Interviewer: The target is a GNAT family acetyltransferase from Cyanophyceae: MKANFLVSPLEVDDEPVLWEMLMHAAHESSVEAVKANPDLAQYVLEWGRAGDLGVIAKQDKAAVGAAWVRLWSAENQGYGYVSDDIPELAIAVVPRMRGQGIGTVLLSKILQLARPHFPAVCLSIRQDNPALRLYERTGFVKFAGSEVTNRAGGVSFTMLYRF

The starting nanobody, numbered sequentially, is: QVQLQESGGGTVQPGGSLKLSCSAAPEFFSSVSGIGWFRQAPGQEREFVAGIRLSDGGTYYADSVKGRFTISRDNAMNAVYLQMNSVKAEDTAVYYCAAQKKPNDEWGVRRMDYWGQGTQVTVSS

Structure prediction before any mutation:
């Protein structure tokens, strides 16, 4: 059959798990690196503030992935910022569990959770990220003119899913 | 009114070097978080070259210039420099200094809040 895992809402005490997931989502080599970079750390710091929603995937009580959204403001923007009322999505699956449909389930669940609260969800993605196909298939659309040179020297852009 | 002033443009031979300068009033630099260099060749879109975050001095480069160009800041002179080494014909462009208000380690035309008027760099033998 398929891999057994359970998806449930993120809790405030799940913040430690989000640091590991942020490391994977941001393409960094260590949790220390993401914590030391204010532009990355803001995605997890003080998890549970107004507008935060998330889901976590667990197999045998071990976290194997997460998807979460956070609101920004014009003064304190994330990489994919579009507007104050559109939260930005972060999502990761641990490397050993990729290719098993966990990311697809996480994406479906976080969009269901977000739908009653927001008009849309946005994300920032590197052009070479293999997940681009999944986001396009799900209904995310590239935000025109959003291309930037990312911190690694490659191209990133914003995608938007409207409800 | 806020103004960024570029200088140092000109003609240089392939393989040569050129140093560009971007300056502004001291109060302008305290109001922005990053300074970057962009360039535009005829018929092309404006593209990122190099950037520096003013708070910590972090530097960022487009892949096309890594290892050849260096961005730096002189706090005493309120200036940001682009040292262009091993220049190629493809580096021929108008070079613009630009500034962003919000902290960011990503660099794009739409993310820049202020622009200079540009300085021409021509690489020719």
């Amino acid at each position: 059959m398929k891999a057994n895992f359970l998806v449930s809402p993120l809790e405030v005490d799940d913040e430690p798990v989000l640091w590991e997931m942020l490391m994977h989502a941001a393409h960094e080599s260590s949790v220390e690196a993401v914590k030391a970079n204010p532009d990355l750390a803001q995605y997890v710091l003080e998890w549970g503030r107004a507008g935060d929603l998330g889901v976590i995937a667990k197999q045998d009580k071990a976290a194997v992935g997460a998807a979460w959204v956070r609101l920004w403001s014009a003064e304190n923007q994330g990489y994919g910022y579009v507007s104050d009322d559109i939260p930005e999505l972060a999502i990761a699956v641990v490397p050993r569990m990729r290719g098993q449909g966990i990311g697809t389930v996480l994406l479906s669940k976080i969009l269901q959770l977000a739908r009653p609260h927001f008009p849309a969800v946005c994300l920032s993605i590197r052009q070479d990220n293999p997940a681009l196909r999944l986001y396009e298939r799900t209904g995310f659309v590239k935000f025109a003119g959003s291309e930037v040179t990312n911190r690694a020297g490659g191209v990133s852009f914003t995608m938007l899913y409207r409800f | 009114q806020v103004q960024l002033q570029e200088s140092g443009g000109g003609t240089v031979q392939p393989g040569g070097s050129l140093k560009l300068s971007c300056s502004a009033a001291p109060e302008f630099f305290s109001s922005v978080s990053g300074i970057g260099w962009f360039r535009q060749a005829p018929g092309q879109e404006r593209e990122f070259v190099a950037g520096i975050r003013l708070s910590d001095g972090g530097t960022y480069y487009a892949d096309s210039v890594k290892g050849r160009f260096t961005i730096s800041r002189d706090n005493a002179m309120n200036a940001v420099y682009l040292q262009m080494n091993s220049v190629k014909a493809e580096d021929t462009a108008v070079y613009y200094c630009a500034a962003q208000k919000k902290p960011n380690d990503e660099w794009g035309v739409r993310r820049m809040d202020y622009w200079g008027q540009g300085t021409q760099v021509t690489v020719s033998s």

Designer: All structures and binding changes here are computed from modelled interfaces, not measured.

Interviewer: What does Arg111→His do in the binder's CDR3?

Designer: Predicted binding is essentially unchanged, so the start remains the incumbent. Histidine still rests against target Val148 but loses arginine's hydrogen bond to the target's Tyr79 backbone. Binder Arg53's salt bridge to target Asp39 also goes, at no evident net cost.

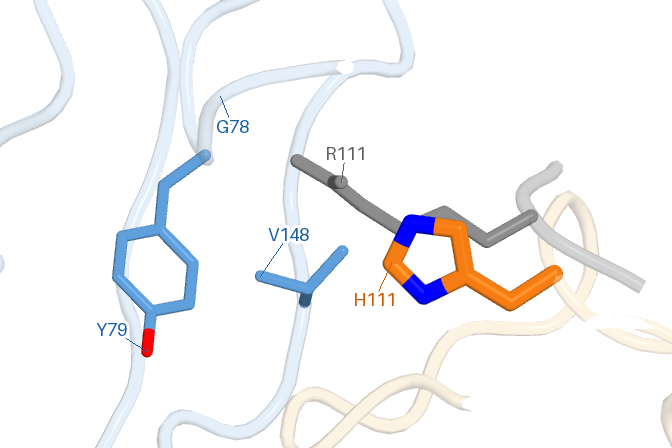
Arg111→His near target Tyr79 and Val148, with the old side chain gray, the new one orange and target residues blue. Here and below, any dashes link polar atoms that lie close in one sampled model; the text goes by what most predictions agree on, which may be fewer bonds.

Interviewer: And Glu106→Val, in the same loop?

Designer: Expected affinity stays about level, and the mutation is not kept. Valine touches the same target residues as glutamate, Tyr79, Val148 and Asn150, which suggests that packing matters more here than charge.

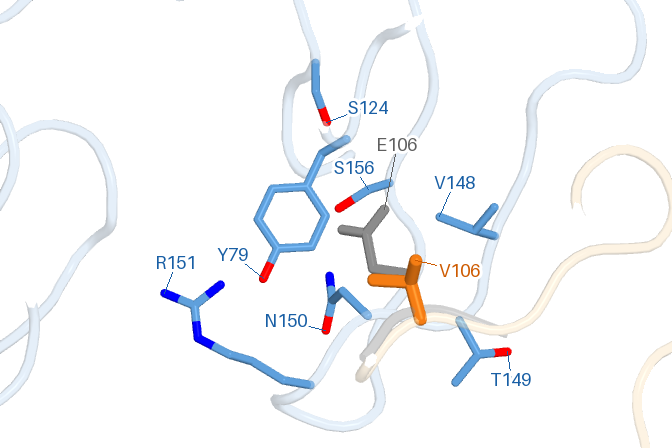
Glu106→Val among target Tyr79, Val148 and Asn150.

Interviewer: What about Asn104→Ala with Arg110→Ser?

Designer: This is a better predicted binder and becomes the incumbent. Asparagine only grazes target Asp39 and Tyr79, and alanine just Asp39. Serine replaces arginine's packing against target Gly145 with a hydrogen bond to its backbone. The pose shifts: binder Lys102 leaves target Glu75 for Gln77 and Tyr81, and framework Phe48 parts from target Thr149. Neither mutation can be credited alone.

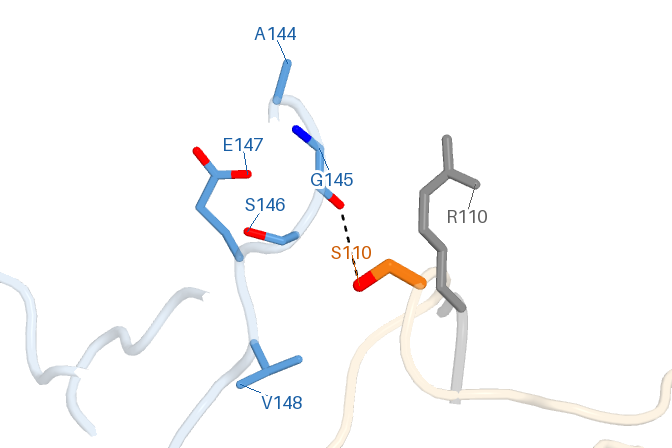
Arg110→Ser beside target Gly145 and Ser146.

Interviewer: How does Pro103→Tyr fare?

Designer: It is predicted to impair binding severely. Proline nestles against target Asp39, Gly78 and Tyr79, whereas the tyrosine design has no reliable placement. Proline's compact ring may both fit this spot and hold CDR3 in shape.

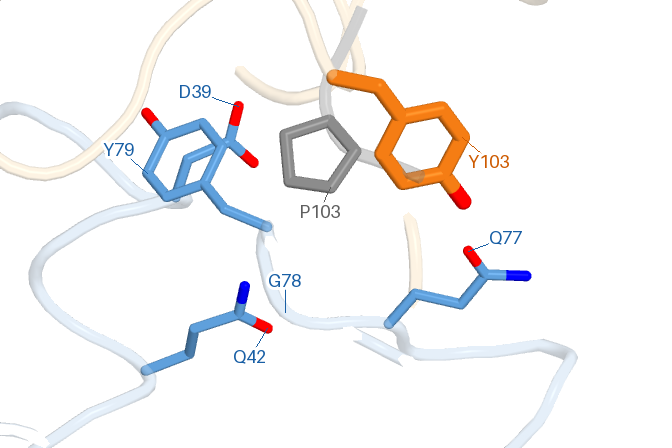
Pro103→Tyr near target Asp39, Gly78 and Tyr79.

Interviewer: What happens with Glu106→Asp?

Designer: Expected affinity drops sharply, and the binding arrangement becomes uncertain. Aspartate keeps the charge but has one less methylene to lay against target Tyr79, Val148 and Asn150. Since valine is tolerated, the likely problem is a charged group sitting where nonpolar surface is needed.

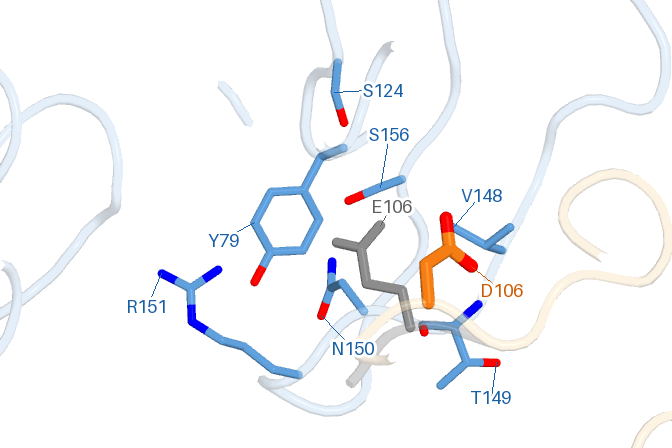
Glu106→Asp overlaid on the incumbent's pose, near target Tyr79, Val148 and Asn150.

Interviewer: And next door, Trp107→Ile?

Designer: That gives a much poorer predicted binder, with no dependable pose. Tryptophan's backbone hydrogen-bonds to that of target Thr149. Isoleucine could in principle do the same, so this contact does not explain the loss. Perhaps the large ring supports the loop's shape.

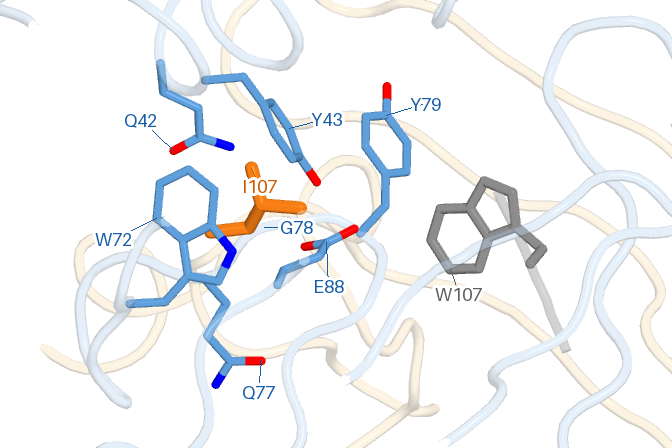
Trp107→Ile overlaid on the incumbent's pose, with target Gln42, Tyr43 and Tyr79.

Interviewer: What does Asp105→Thr do?

Designer: It is expected to reduce affinity, so aspartate stays. Threonine keeps the hydrogen bond to target Tyr79 and the packing on Tyr79 and Arg151. It also adds a backbone hydrogen bond with Arg151 and removes a negative charge near target Asp39. Those contacts look favorable and leave the decline unexplained, though aspartate's charge may complement Arg151.

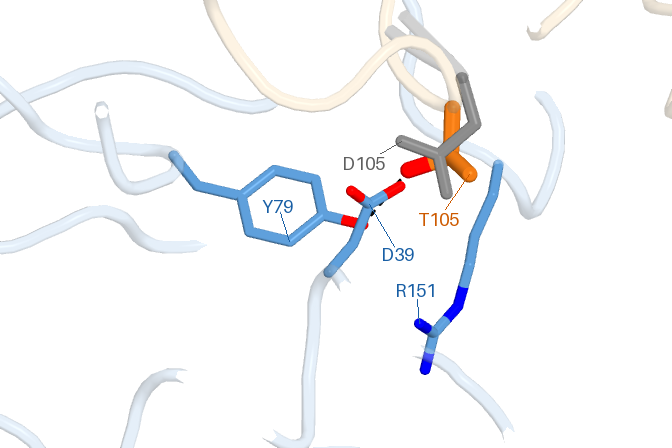
Asp105→Thr with target Asp39, Tyr79 and Arg151.

Interviewer: What about Arg111→His on the current incumbent?

Designer: Here it is predicted to improve binding, and it is carried forward. Both side chains lie against target Val148, but in this background arginine has no hydrogen bond to target Tyr79 to give up, which may explain the different result. Binder Lys102 gains packing on Tyr79, while binder Ser110 loses its bond to target Gly145.

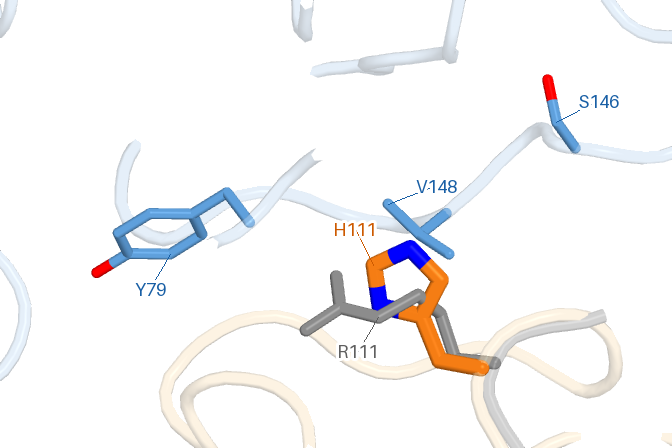
Arg111→His beside target Tyr79, Ser146 and Val148.

Interviewer: And Asp113→Glu, further along CDR3?

Designer: The mutation is expected to enhance affinity and joins the incumbent. Aspartate scarcely reaches target Gln77, while glutamate forms a hydrogen bond with it. The extra methylene probably brings the same charged group within range of the amide.

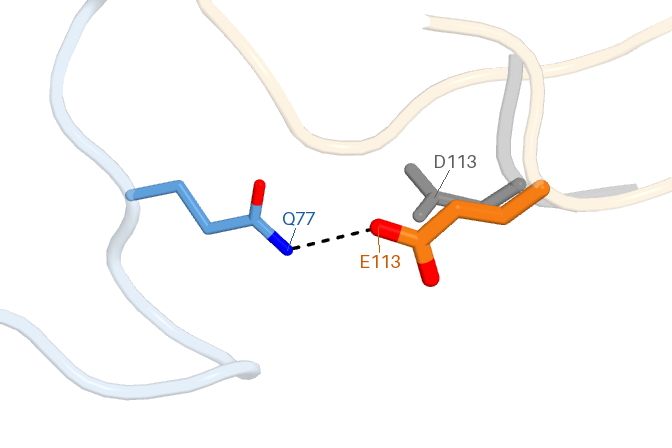
Asp113→Glu beside target Gln77.

Interviewer: How does Asp105→Ser compare?

Designer: It is a far poorer predicted binder. Serine retains the hydrogen bond to target Tyr79 but loses the packing on Tyr79 and Arg151, along with the backbone bond that the incumbent now makes to Arg151. A hydroxyl on so small a side chain seems insufficient.

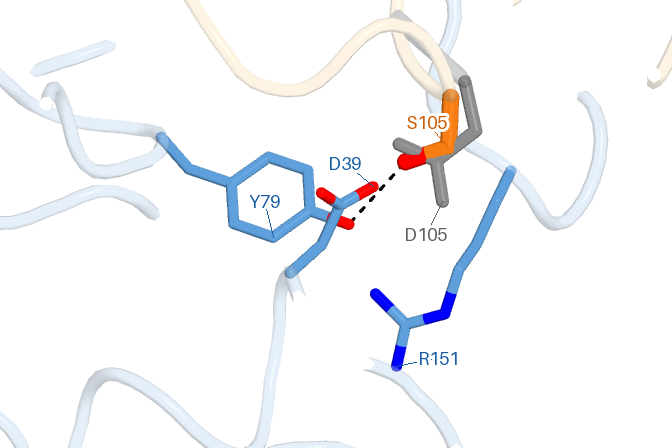
Asp105→Ser with target Asp39, Tyr79 and Arg151.

Interviewer: What about Asp105→Glu together with Gly108→Asn?

Designer: The pair is predicted to impair binding heavily, and no convincing pose emerges. Glutamate lengthens a side chain already fitted against target Tyr79 and Arg151. Asparagine replaces a glycine that only brushes target Glu147 and Val148, and may restrict the backbone. Either could be responsible.

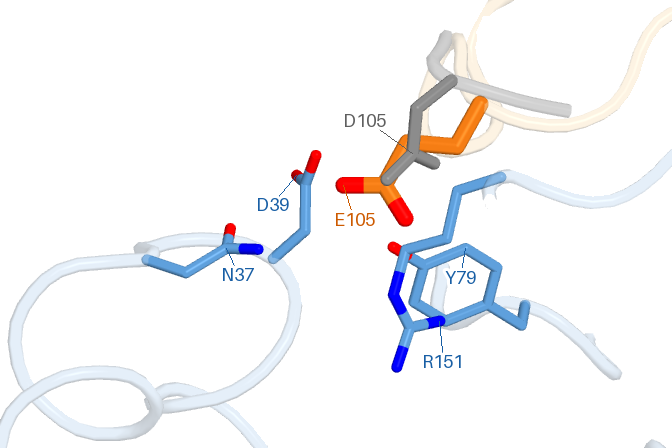
Asp105→Glu overlaid on the incumbent's pose, near target Asp39, Tyr79 and Arg151.

Interviewer: And Lys102→Ser with Asp105→Ser?

Designer: Together they are expected to reduce affinity greatly. Binder Ser102 still hydrogen-bonds to target Gln77 but gives up lysine's packing on Gln77, Tyr79 and Tyr81 and its bond to the Tyr81 backbone. Binder Ser105 hydrogen-bonds to target Asp39, Tyr79 and the Arg151 backbone, yet also loses its packing. Polar contacts apparently cannot replace that surface, though Asp105→Ser is damaging alone, so lysine's share is unclear.

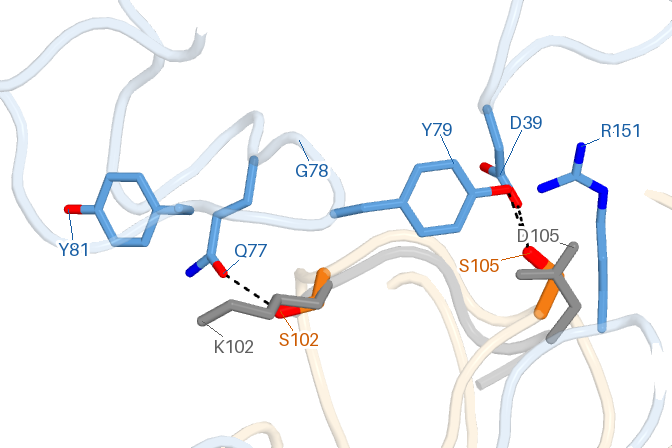
Lys102→Ser and Asp105→Ser with target Asp39, Gln77, Tyr79, Tyr81 and Arg151.

Interviewer: What comes of Gly108→Ile with His111→Tyr?

Designer: A much poorer predicted binder, whose placement is unresolved. Glycine skims target Glu147 and Val148, and histidine lies against Val148, so enlarging both may crowd that stretch. Both designs that replace binder Gly108 fare badly, but neither isolates it.

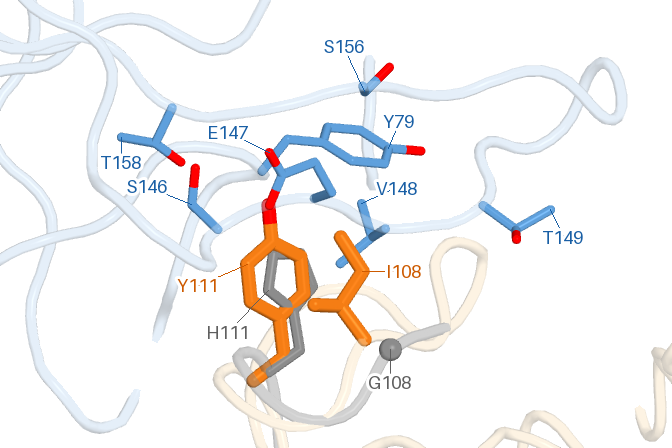
Gly108→Ile and His111→Tyr overlaid on the incumbent's pose, near target Glu147 and Val148.

Interviewer: What does Pro103→Phe do?

Designer: Predicted binding suffers badly. Phenylalanine keeps proline's target neighbors, adds packing on Gln77 and makes a backbone hydrogen bond to Asp39. However, binder Lys102 trades its packing and hydrogen bond on Gln77 for a bond to that residue's backbone, and loses its bond to target Tyr81. The bulky ring seems to gain contacts at lysine's expense.

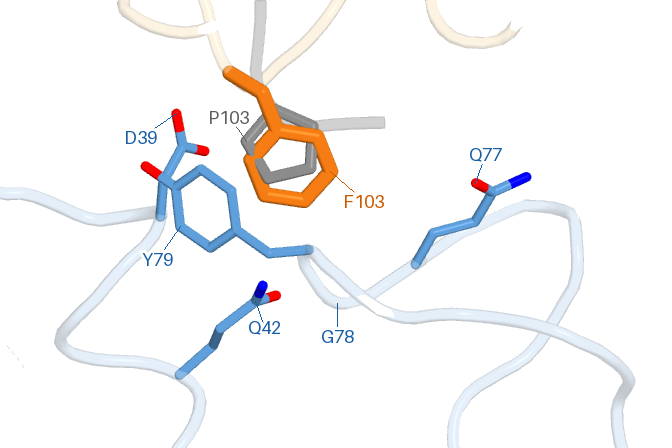
Pro103→Phe near target Asp39, Gln77, Gly78 and Tyr79.

Interviewer: And Pro103→Tyr on the current incumbent?

Designer: It is again predicted to impair binding severely, with no trustworthy pose to replace proline's fit against target Asp39, Gly78 and Tyr79. Phenylalanine's result suggests that bulk or lost rigidity matters more than the hydroxyl.

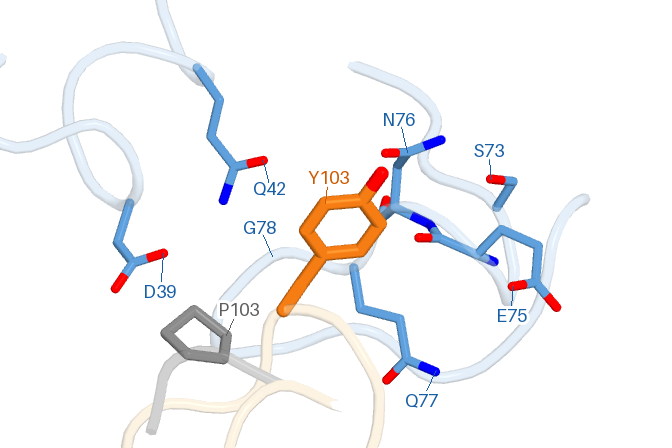
Pro103→Tyr overlaid on the incumbent's pose, near target Asp39, Gln77 and Gly78.

Interviewer: Which design comes out best overall?

Designer: The one carrying Asn104→Ala, Arg110→Ser, Arg111→His and Asp113→Glu. It is a far better predicted binder than the start, with a confidently modelled interface.

Its sequence is: QVQLQESGGGTVQPGGSLKLSCSAAPEFFSSVSGIGWFRQAPGQEREFVAGIRLSDGGTYYADSVKGRFTISRDNAMNAVYLQMNSVKAEDTAVYYCAAQKKPADEWGVSHMEYWGQGTQVTVSS

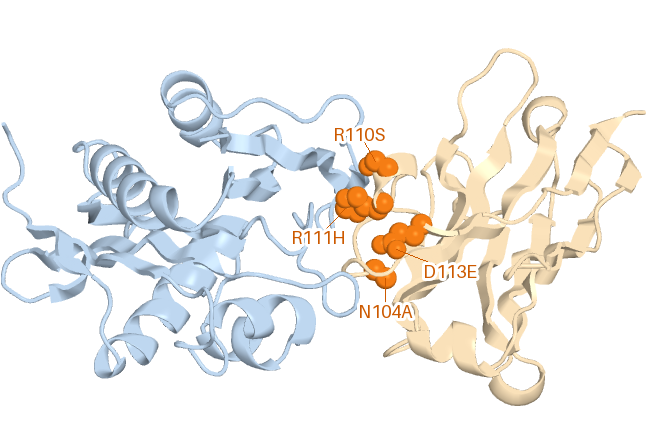
The final complex, with the target pale blue, the binder pale orange and the changed side chains as orange spheres.

Interviewer: What does this target want from a binder?

Designer: The predictions favor a CDR3 that engages two target stretches, Glu75 to Tyr81 and Ser146 to Arg151. Along the first, binder Lys101 forms a salt bridge with Glu75, Lys102 supplies length for packing and hydrogen bonding, and Glu113 reaches Gln77. Binder position 103 prefers compact proline.

Between the stretches, binder position 105 favors aspartate despite nearby target Asp39, and 106 appears to need nonpolar surface, from glutamate's stem or valine. Along the second, binder Trp107 pairs its backbone with target Thr149, small polar Ser110 bonds to the Ser146 backbone, and His111 covers Val148.

The predictions argue against aromatics at binder position 103, serine or threonine at 105, aspartate at 106 and isoleucine at 107. More tentatively, they favor leaving Gly108 alone.